User: A tyrosine next to the C-terminus of this DUF1878 domain-containing protein marks the largely helical site my nanobody faces.

Target: METIEERVERLEFYNELTVKSIDLSAYPFYALIMENKLTEEEMQETEELCTRLAKKYEVMQEEGFVHYTALLIEFAGMLTPKLKPRQAIMALRDQDLFLPLMKKLYELSLTYE

Starting nanobody: EVQLVESGGGLVQAGGSLRLFCAASGFTNHPYFDSWLRQAPGKRREWVALIDQSGYTFYADSVKDRFTISRDNAKNTVSLQMNSLKPEDTAIYFCARLEFIKTPRDRYLQIYWGQGTQVTVSS

In silico complex, binder last:
């Protein structure tokens, strides 16, 4: 008789086999979520954050703002602590998610190299 | 080692004013921005104000013209002057510092948080 613990172990093994069977290099953001064990709620919060900031970025561009650094600190400050901000930016960019915003955030992250 | 400590929170009537302070210690010489964020009960944390190293400031629309962020480099403090307070401003307020860290092998962003200070605005 399989225990709850044994069932979890079996399902974790099946998930490992499934992940090995697909090409995750095309999905670096999903890979990052799985590596850092984000919950569905945490993923949704990240996507909502990016949606809000993408809209804010568009408005700022239309109004002729010259300082976009607030977007970077807002992203880093609101991002789940499970993710490193620069890794998240690169993963989202490389998966073509929120691309105009992620390109700008990446550029801003290099300002003080 | 590195530490941000907020103070100045409390209870205030609507229309009143309050000044928050954030004392920074243990930080080394990396570029950084300082910010205030807040979290109301049952809500997500939201960004309030930012000050960069050159002194440029930026504010969330909800607090623009009522709140002023400033920095005293001699005392290593960042403050938030909050005027014309509304019940909607009730929240735990957090100081945050975002550092741009560069080592020979890597380049990354590091955010640091204070413990938070409670602000309650009664109607």
């Amino acid at each position: 008789m399989e225990t709850i613990e044994e069932r979890v172990e079996r399902l974790e093994f099946y998930n490992e086999l499934t992940v090995k069977s697909i090409d995750l290099s095309a999905y670096p953001f999903y890979a990052l979520i799985m590596e850092n064990k984000l919950t569905e709620e945490e993923m949704q919060e990240t996507e909502e954050l990016c949606t809000r900031l993408a809209k804010k970025y568009e408005v700022m561009q239309e109004e002729g703002f010259v300082h976009y650094t607030a977007l970077l600190i807002e992203f880093a400050g609101m991002l789940t602590p499970k993710l490193k901000p620069r890794q998240a930016i690169m993963a989202l960019r490389d998966q073509d998610l929120f691309l105009p915003l992620m390109k700008k955030l990446y550029e801003l992250s290099l300002t003080y190299e | 080692e590195v530490q941000l400590v907020e103070s100045g929170g409390g209870l205030v009537q609507a229309g009143g004013s309050l000044r928050l302070f954030c004392a920074a210690s243990g930080f080394t010489n990396h570029p950084y921005f300082d910010s205030w964020l807040r979290q109301a009960p049952g809500k997500r944390r939201e960004w309030v104000a930012l000050i960069d190293q050159s002194g440029y400031t930026f504010y969330a629309d909800s607090v623009k013209d009522r709140f002023t962020i400033s920095r005293d480099n001699a005392k290593n403090t960042v403050s938030l002057q909050m005027n014309s307070l509304k019940p909607e401003d009730t929240a735990i307020y957090f100081c945050a510092r975002l550092e741009f860290i560069k080592t020979p092998r890597d380049r990354y962003l590091q955010i640091y948080w204070g413990q938070g200070t409670q602000v309650t605005v009664s109607s």

Expert: Every structure and binding effect here is predicted by computation, not measured in a laboratory.

User: P31L/F100L changes the binder's CDR1 proline, against target Y112, and CDR3 phenylalanine, against target L72, S109 and Y112. I need something at least as good as the start. Does this mutant qualify?

Expert: No, it is predicted to fall short. It has no reliable pose, so contacts cannot show which swap is responsible.

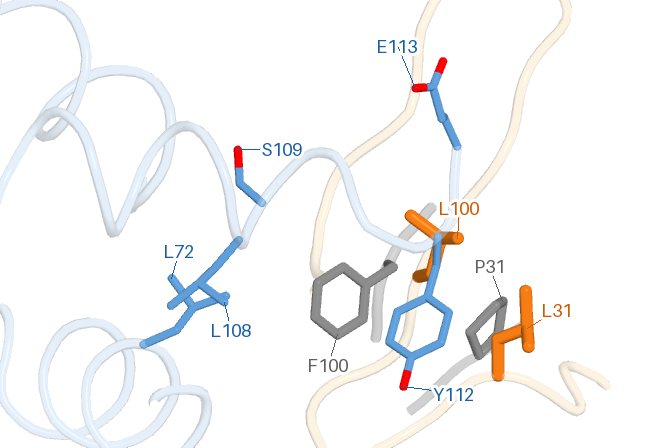
P31L/F100L laid onto the starting pose near target L72, S109 and Y112, with old side chains gray, new ones orange and target residues blue. In every panel, a dashed line is a polar contact in that particular model; the discussion ignores those that don't recur across predictions.

User: L50 in CDR2 touches target T69, A70 and I73. True or false: L50F boosts affinity.

Expert: False; predicted affinity stays level. The ring meets the same residues, while target I73 trades binder S35 for F33. Extra bulk apparently adds little, and L50 stays.

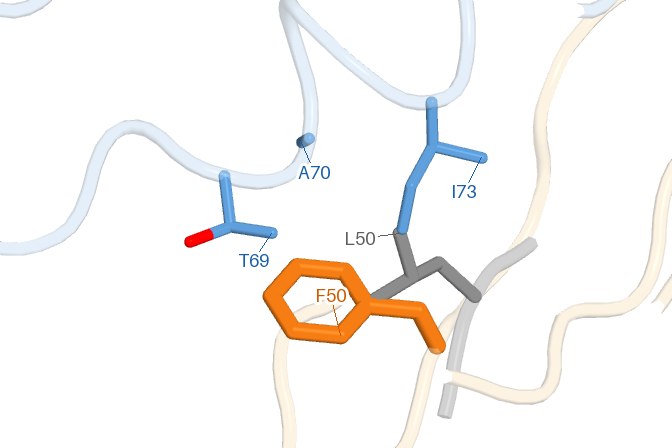
L50F beside target T69, A70 and I73.

User: F100Y/I111V alters the ring against target L72, S109 and Y112, plus the CDR3 contact with target A76. Does this mutant hold on more tightly?

Expert: Seemingly not; its modelled grip loosens. Without a dependable pose, neither the added hydroxyl nor the shorter side chain can be singled out.

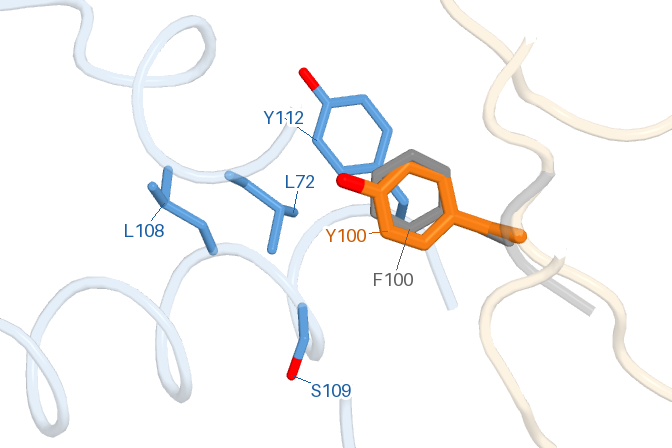
F100Y beside target L72, S109 and Y112.

User: F33 in CDR1 rests on target T69 and Y112. Say what F33V does to the interaction.

Expert: It greatly tightens the predicted interaction, giving the best design so far. Valine keeps both contacts and adds target I73, though binder K102 leaves target E113. A compact, branched hydrophobe probably fits here better than a ring.

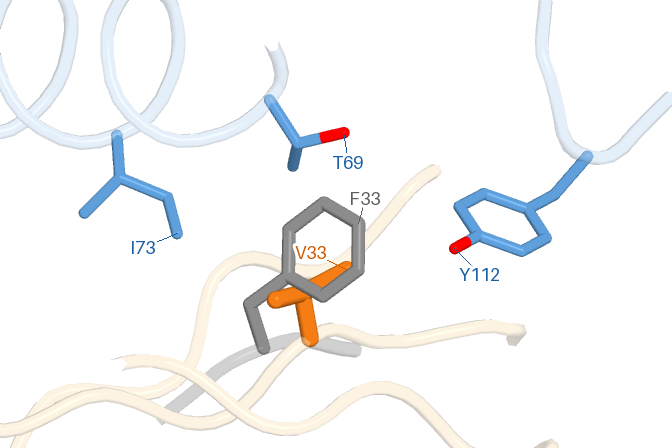
F33V beside target T69, I73 and Y112.

User: V33I lengthens that valine among target T69, I73 and Y112. Is it at least as good?

Expert: Yes, it is predicted to match. Isoleucine retains only target Y112, suggesting that side-chain character matters more than the exact contacts. Valine stays.

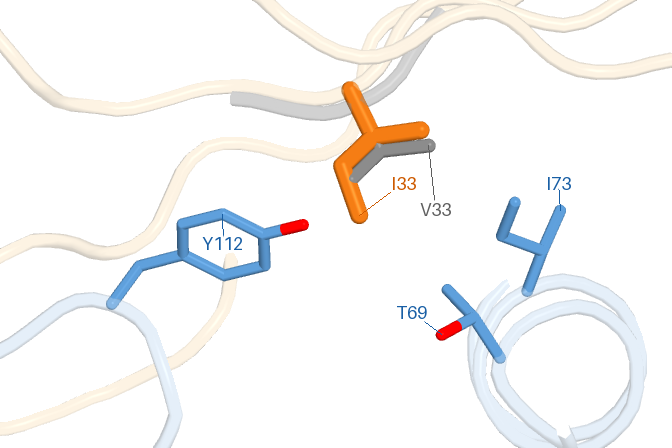
V33I beside target T69, I73 and Y112.

User: V33I/I111M repeats that swap and replaces the isoleucine on target A76. True or false: affinity rises.

Expert: True, computed affinity goes up, and both swaps carry forward. Binder I33 touches target I73 and Y112, while M111 spans target I73, A76 and G77. Since V33I alone is neutral, the gain likely comes from flexible methionine reaching along the helix.

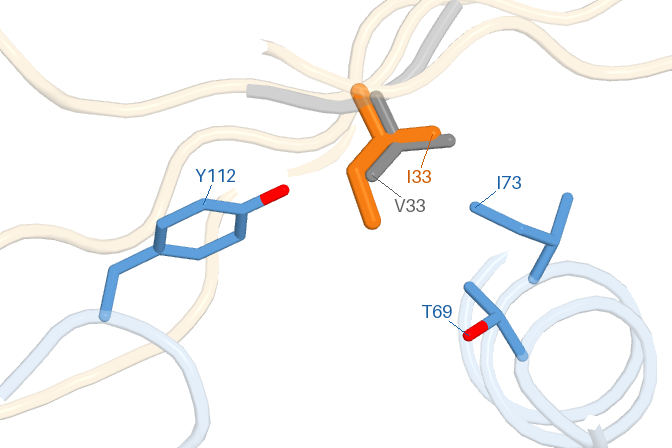
V33I in the double mutant, near target T69, I73 and Y112.

User: Y56R/M111L replaces that methionine and a CDR2 tyrosine currently lacking a stable partner. Is the grip tighter?

Expert: Seemingly not; the predicted grip loosens sharply. R56 finds no lasting contact, and leucine keeps only target A76. Losing target I73 and G77 may explain it, though arginine could contribute.

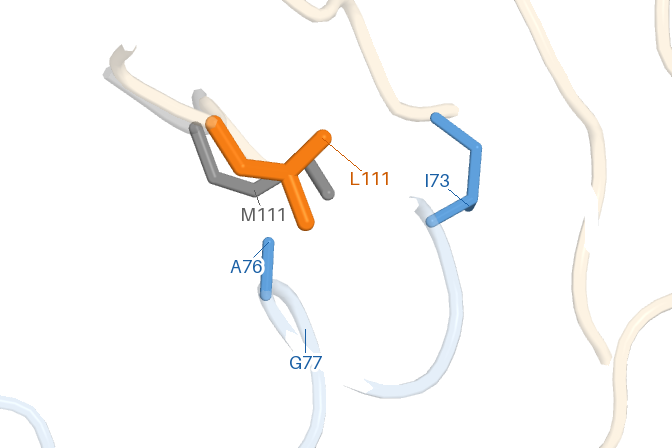
M111L beside target I73, A76 and G77.

User: What does Y56Q alone do at that unengaged position?

Expert: Nothing notable; the modelled interaction holds. Glutamine grazes target H67, and binder R45 loses target M78. The ring seems dispensable, but the swap is not kept.

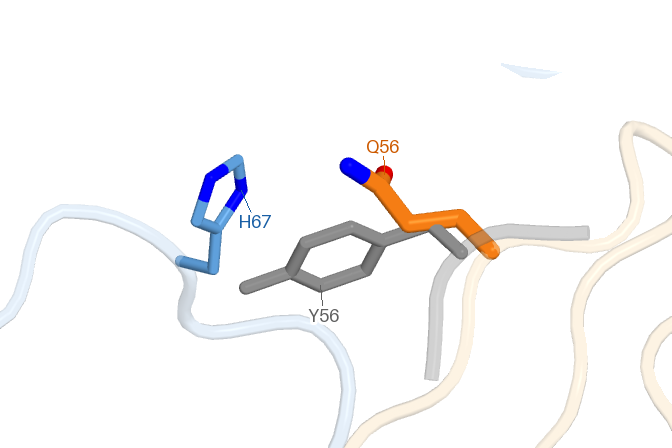
Y56Q beside target H67.

User: I33N replaces the isoleucine against target I73 and Y112. Does it at least equal the best design so far?

Expert: No, it is predicted to fall far short. Asparagine keeps target I73 but loses Y112. Binder R44 shifts from target R52 into salt bridges with E45 and E48, and binder R45 leaves target M78. A polar amide probably suits the hydrophobic patch poorly.

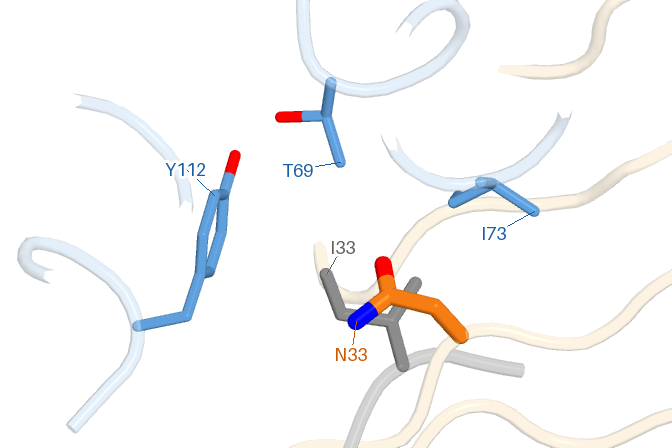
I33N beside target T69, I73 and Y112.

User: S35R/Y56F changes a CDR1 serine skimming target I73, plus the unengaged tyrosine. True or false: affinity improves.

Expert: False; predicted affinity drops steeply, and no trustworthy pose emerges. A long, charged arginine might crowd target I73, but that is conjecture, and the swaps are not separated.

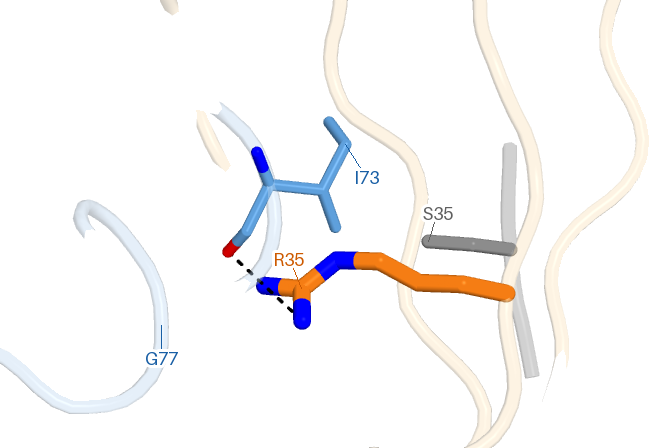
S35R beside target I73 and G77.

User: F100N removes the ring lying on target L72, S109 and Y112. Does it hold more tightly?

Expert: Seemingly not; its computed grip loosens. Asparagine keeps target Y112 and hydrogen-bonds to the S109 backbone, but loses L72. That bond apparently cannot replace hydrophobic packing, even with binder P31 and L98 gaining target E113 and A76, respectively.

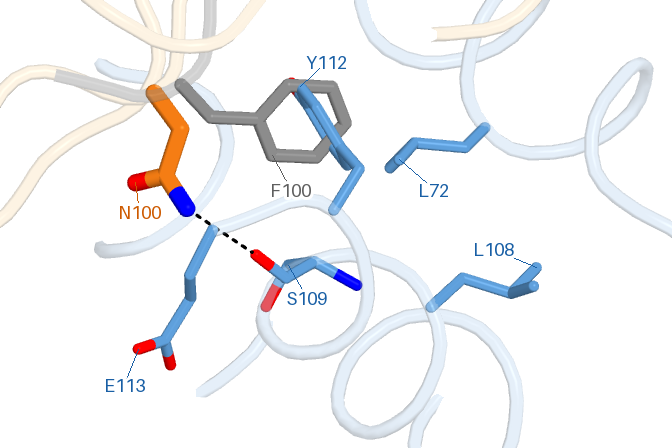
F100N beside target L72, S109 and Y112.

User: Binder L109 in CDR3 sits against target L72, P85 and S109. Say what L109Y does.

Expert: The predicted interaction barely changes, so leucine stays. Tyrosine touches target P85, R86, S109 and E113, hydrogen-bonding to the last two, and binder D106 gains a salt bridge to target K84. Losing target L72, along with binder P31's contact with target Y112, may offset those gains.

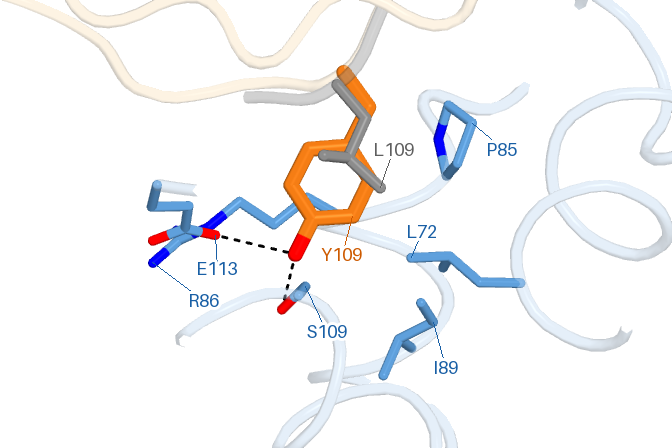
L109Y among target L72, P85, R86, S109 and E113.

User: Q53R changes a CDR2 glutamine that just brushes target Y112. Does it keep up with the best design so far?

Expert: Yes, it is expected to match, without replacing it. Arginine also only brushes target Y112, so its charge seems to find no use.

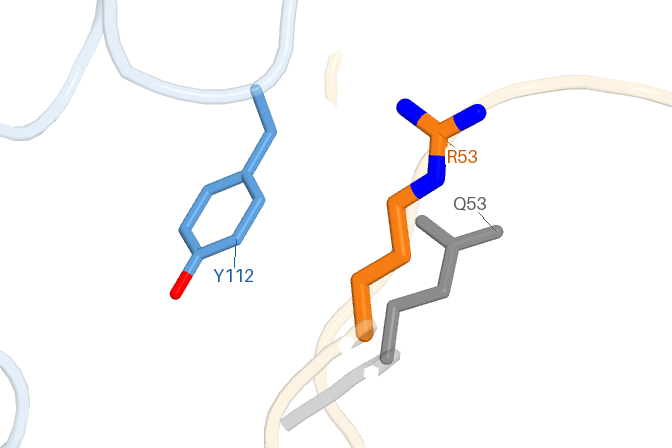
Q53R beside target Y112.

User: D106 in CDR3 hardly reaches target K84. True or false: D106E boosts affinity.

Expert: True, predicted affinity rises, making this the best design so far. Glutamate still only grazes target K84, so contacts do not explain the gain. A longer acidic side chain might feel the lysine's charge more readily.

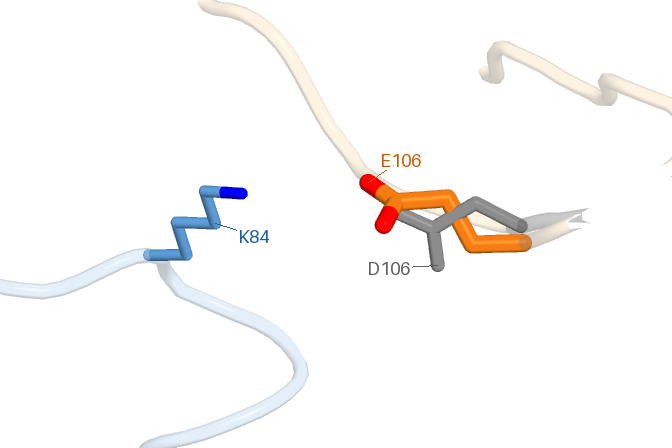
D106E beside target K84.

User: D52E/R107W changes a CDR2 aspartate skimming target Y112 and a CDR3 arginine salt-bridged to target E113. Is the hold tighter?

Expert: Seemingly not; the modelled hold weakens. Glutamate hydrogen-bonds to target T69 and Y112, and tryptophan lies on target R86 and L110. The lost salt bridge may outweigh these, though neither swap is isolated.

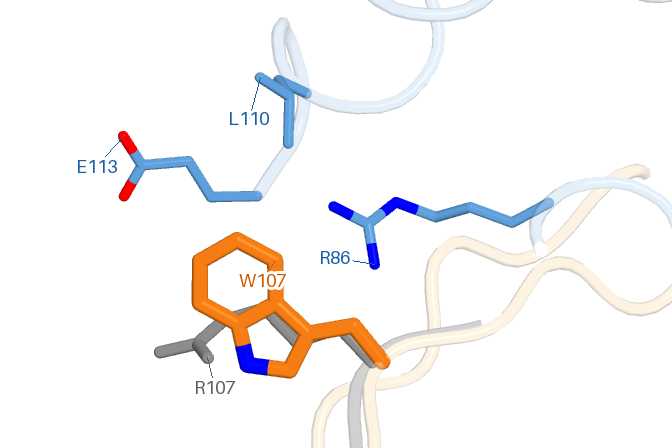
R107W beside target R86, L110 and E113.

User: Binder I33 touches target I73 and Y112, and F58 in CDR2 touches target H67. What does I33Q/F58L do?

Expert: It loosens the predicted interaction. Glutamine touches and hydrogen-bonds to target Y112 but loses I73, while leucine retains target H67. Polarity at binder position 33 may again be costly, though F58L could share the blame.

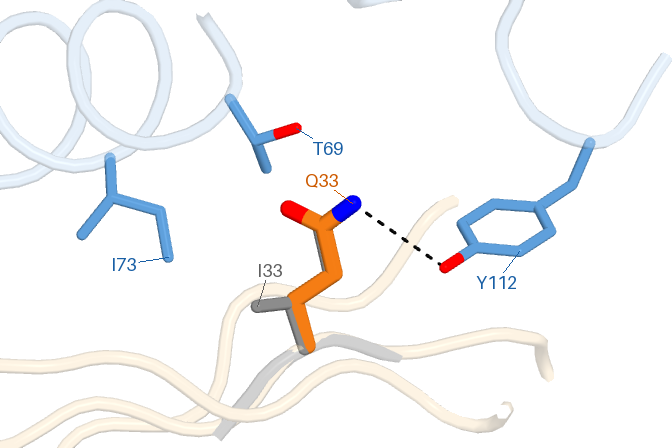
I33Q beside target T69, I73 and Y112.

User: Y32L/S35V changes CDR1 residues lightly touching target Y112 and I73, respectively. Does this mutant clear the bar of the best design so far?

Expert: No, it is predicted to fall far below. Both new residues settle against those partners, but binder P31 loses target Y112, and binder F100 leaves target L72 and S109 for E113. Together, the swaps may displace useful packing nearby.

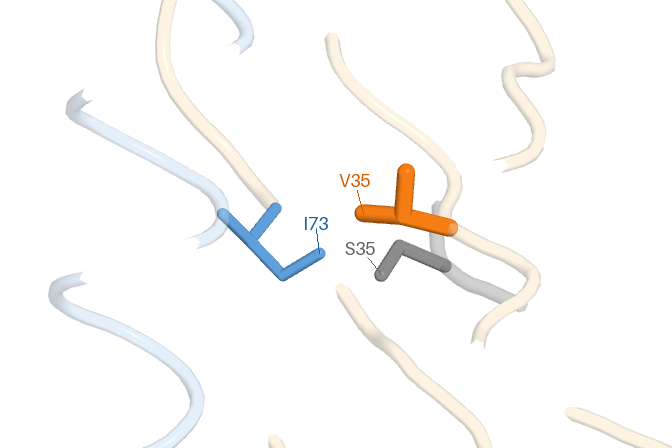
S35V beside target I73.

User: Binder M111 covers target I73, A76 and G77. True or false: M111T raises affinity.

Expert: False; computed affinity falls sharply. Threonine merely skims target A76 and P85, and is probably too short and polar to cover this stretch of helix.

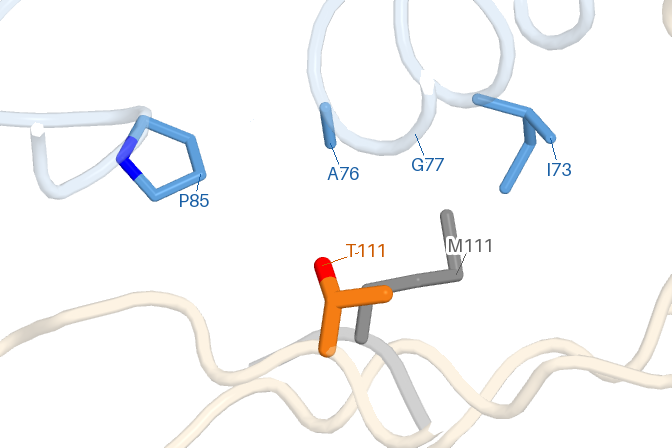
M111T beside target I73, A76, G77 and P85.

User: Which design ranks highest, and what does this target want?

Expert: The best carries F33I/D106E/I111M and is predicted to bind far better than the start, with a confidently modelled interface.

Its sequence: EVQLVESGGGLVQAGGSLRLFCAASGFTNHPYIDSWLRQAPGKRREWVALIDQSGYTFYADSVKDRFTISRDNAKNTVSLQMNSLKPEDTAIYFCARLEFIKTPRERYLQMYWGQGTQVTVSS

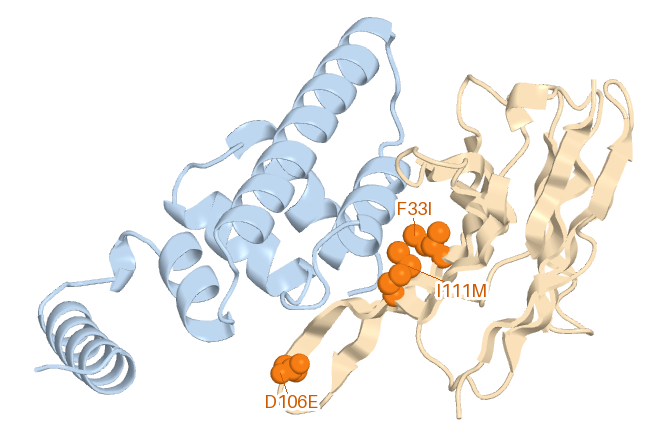
The whole complex, with the target pale blue, the binder pale orange and the F33I/D106E/I111M side chains as orange spheres.

The predictions favor hydrophobic cover from the target helix around I73 across to target Y112. In the binder, that means valine or isoleucine at 33, phenylalanine at 100 against target L72, and methionine at 111 reaching target I73, A76 and G77. At the edge, they favor glutamate at 106 and, less certainly, arginine at 107 paired with target E113.

Binder positions 50, 53, 56 and 109 tolerate their single swaps without benefit. The predictions argue against phenylalanine or a polar amide at 33, a short polar residue at 111, and trading hydrophobic packing for hydrogen bonds. They also suggest keeping serine at 35, although that evidence comes only from paired swaps.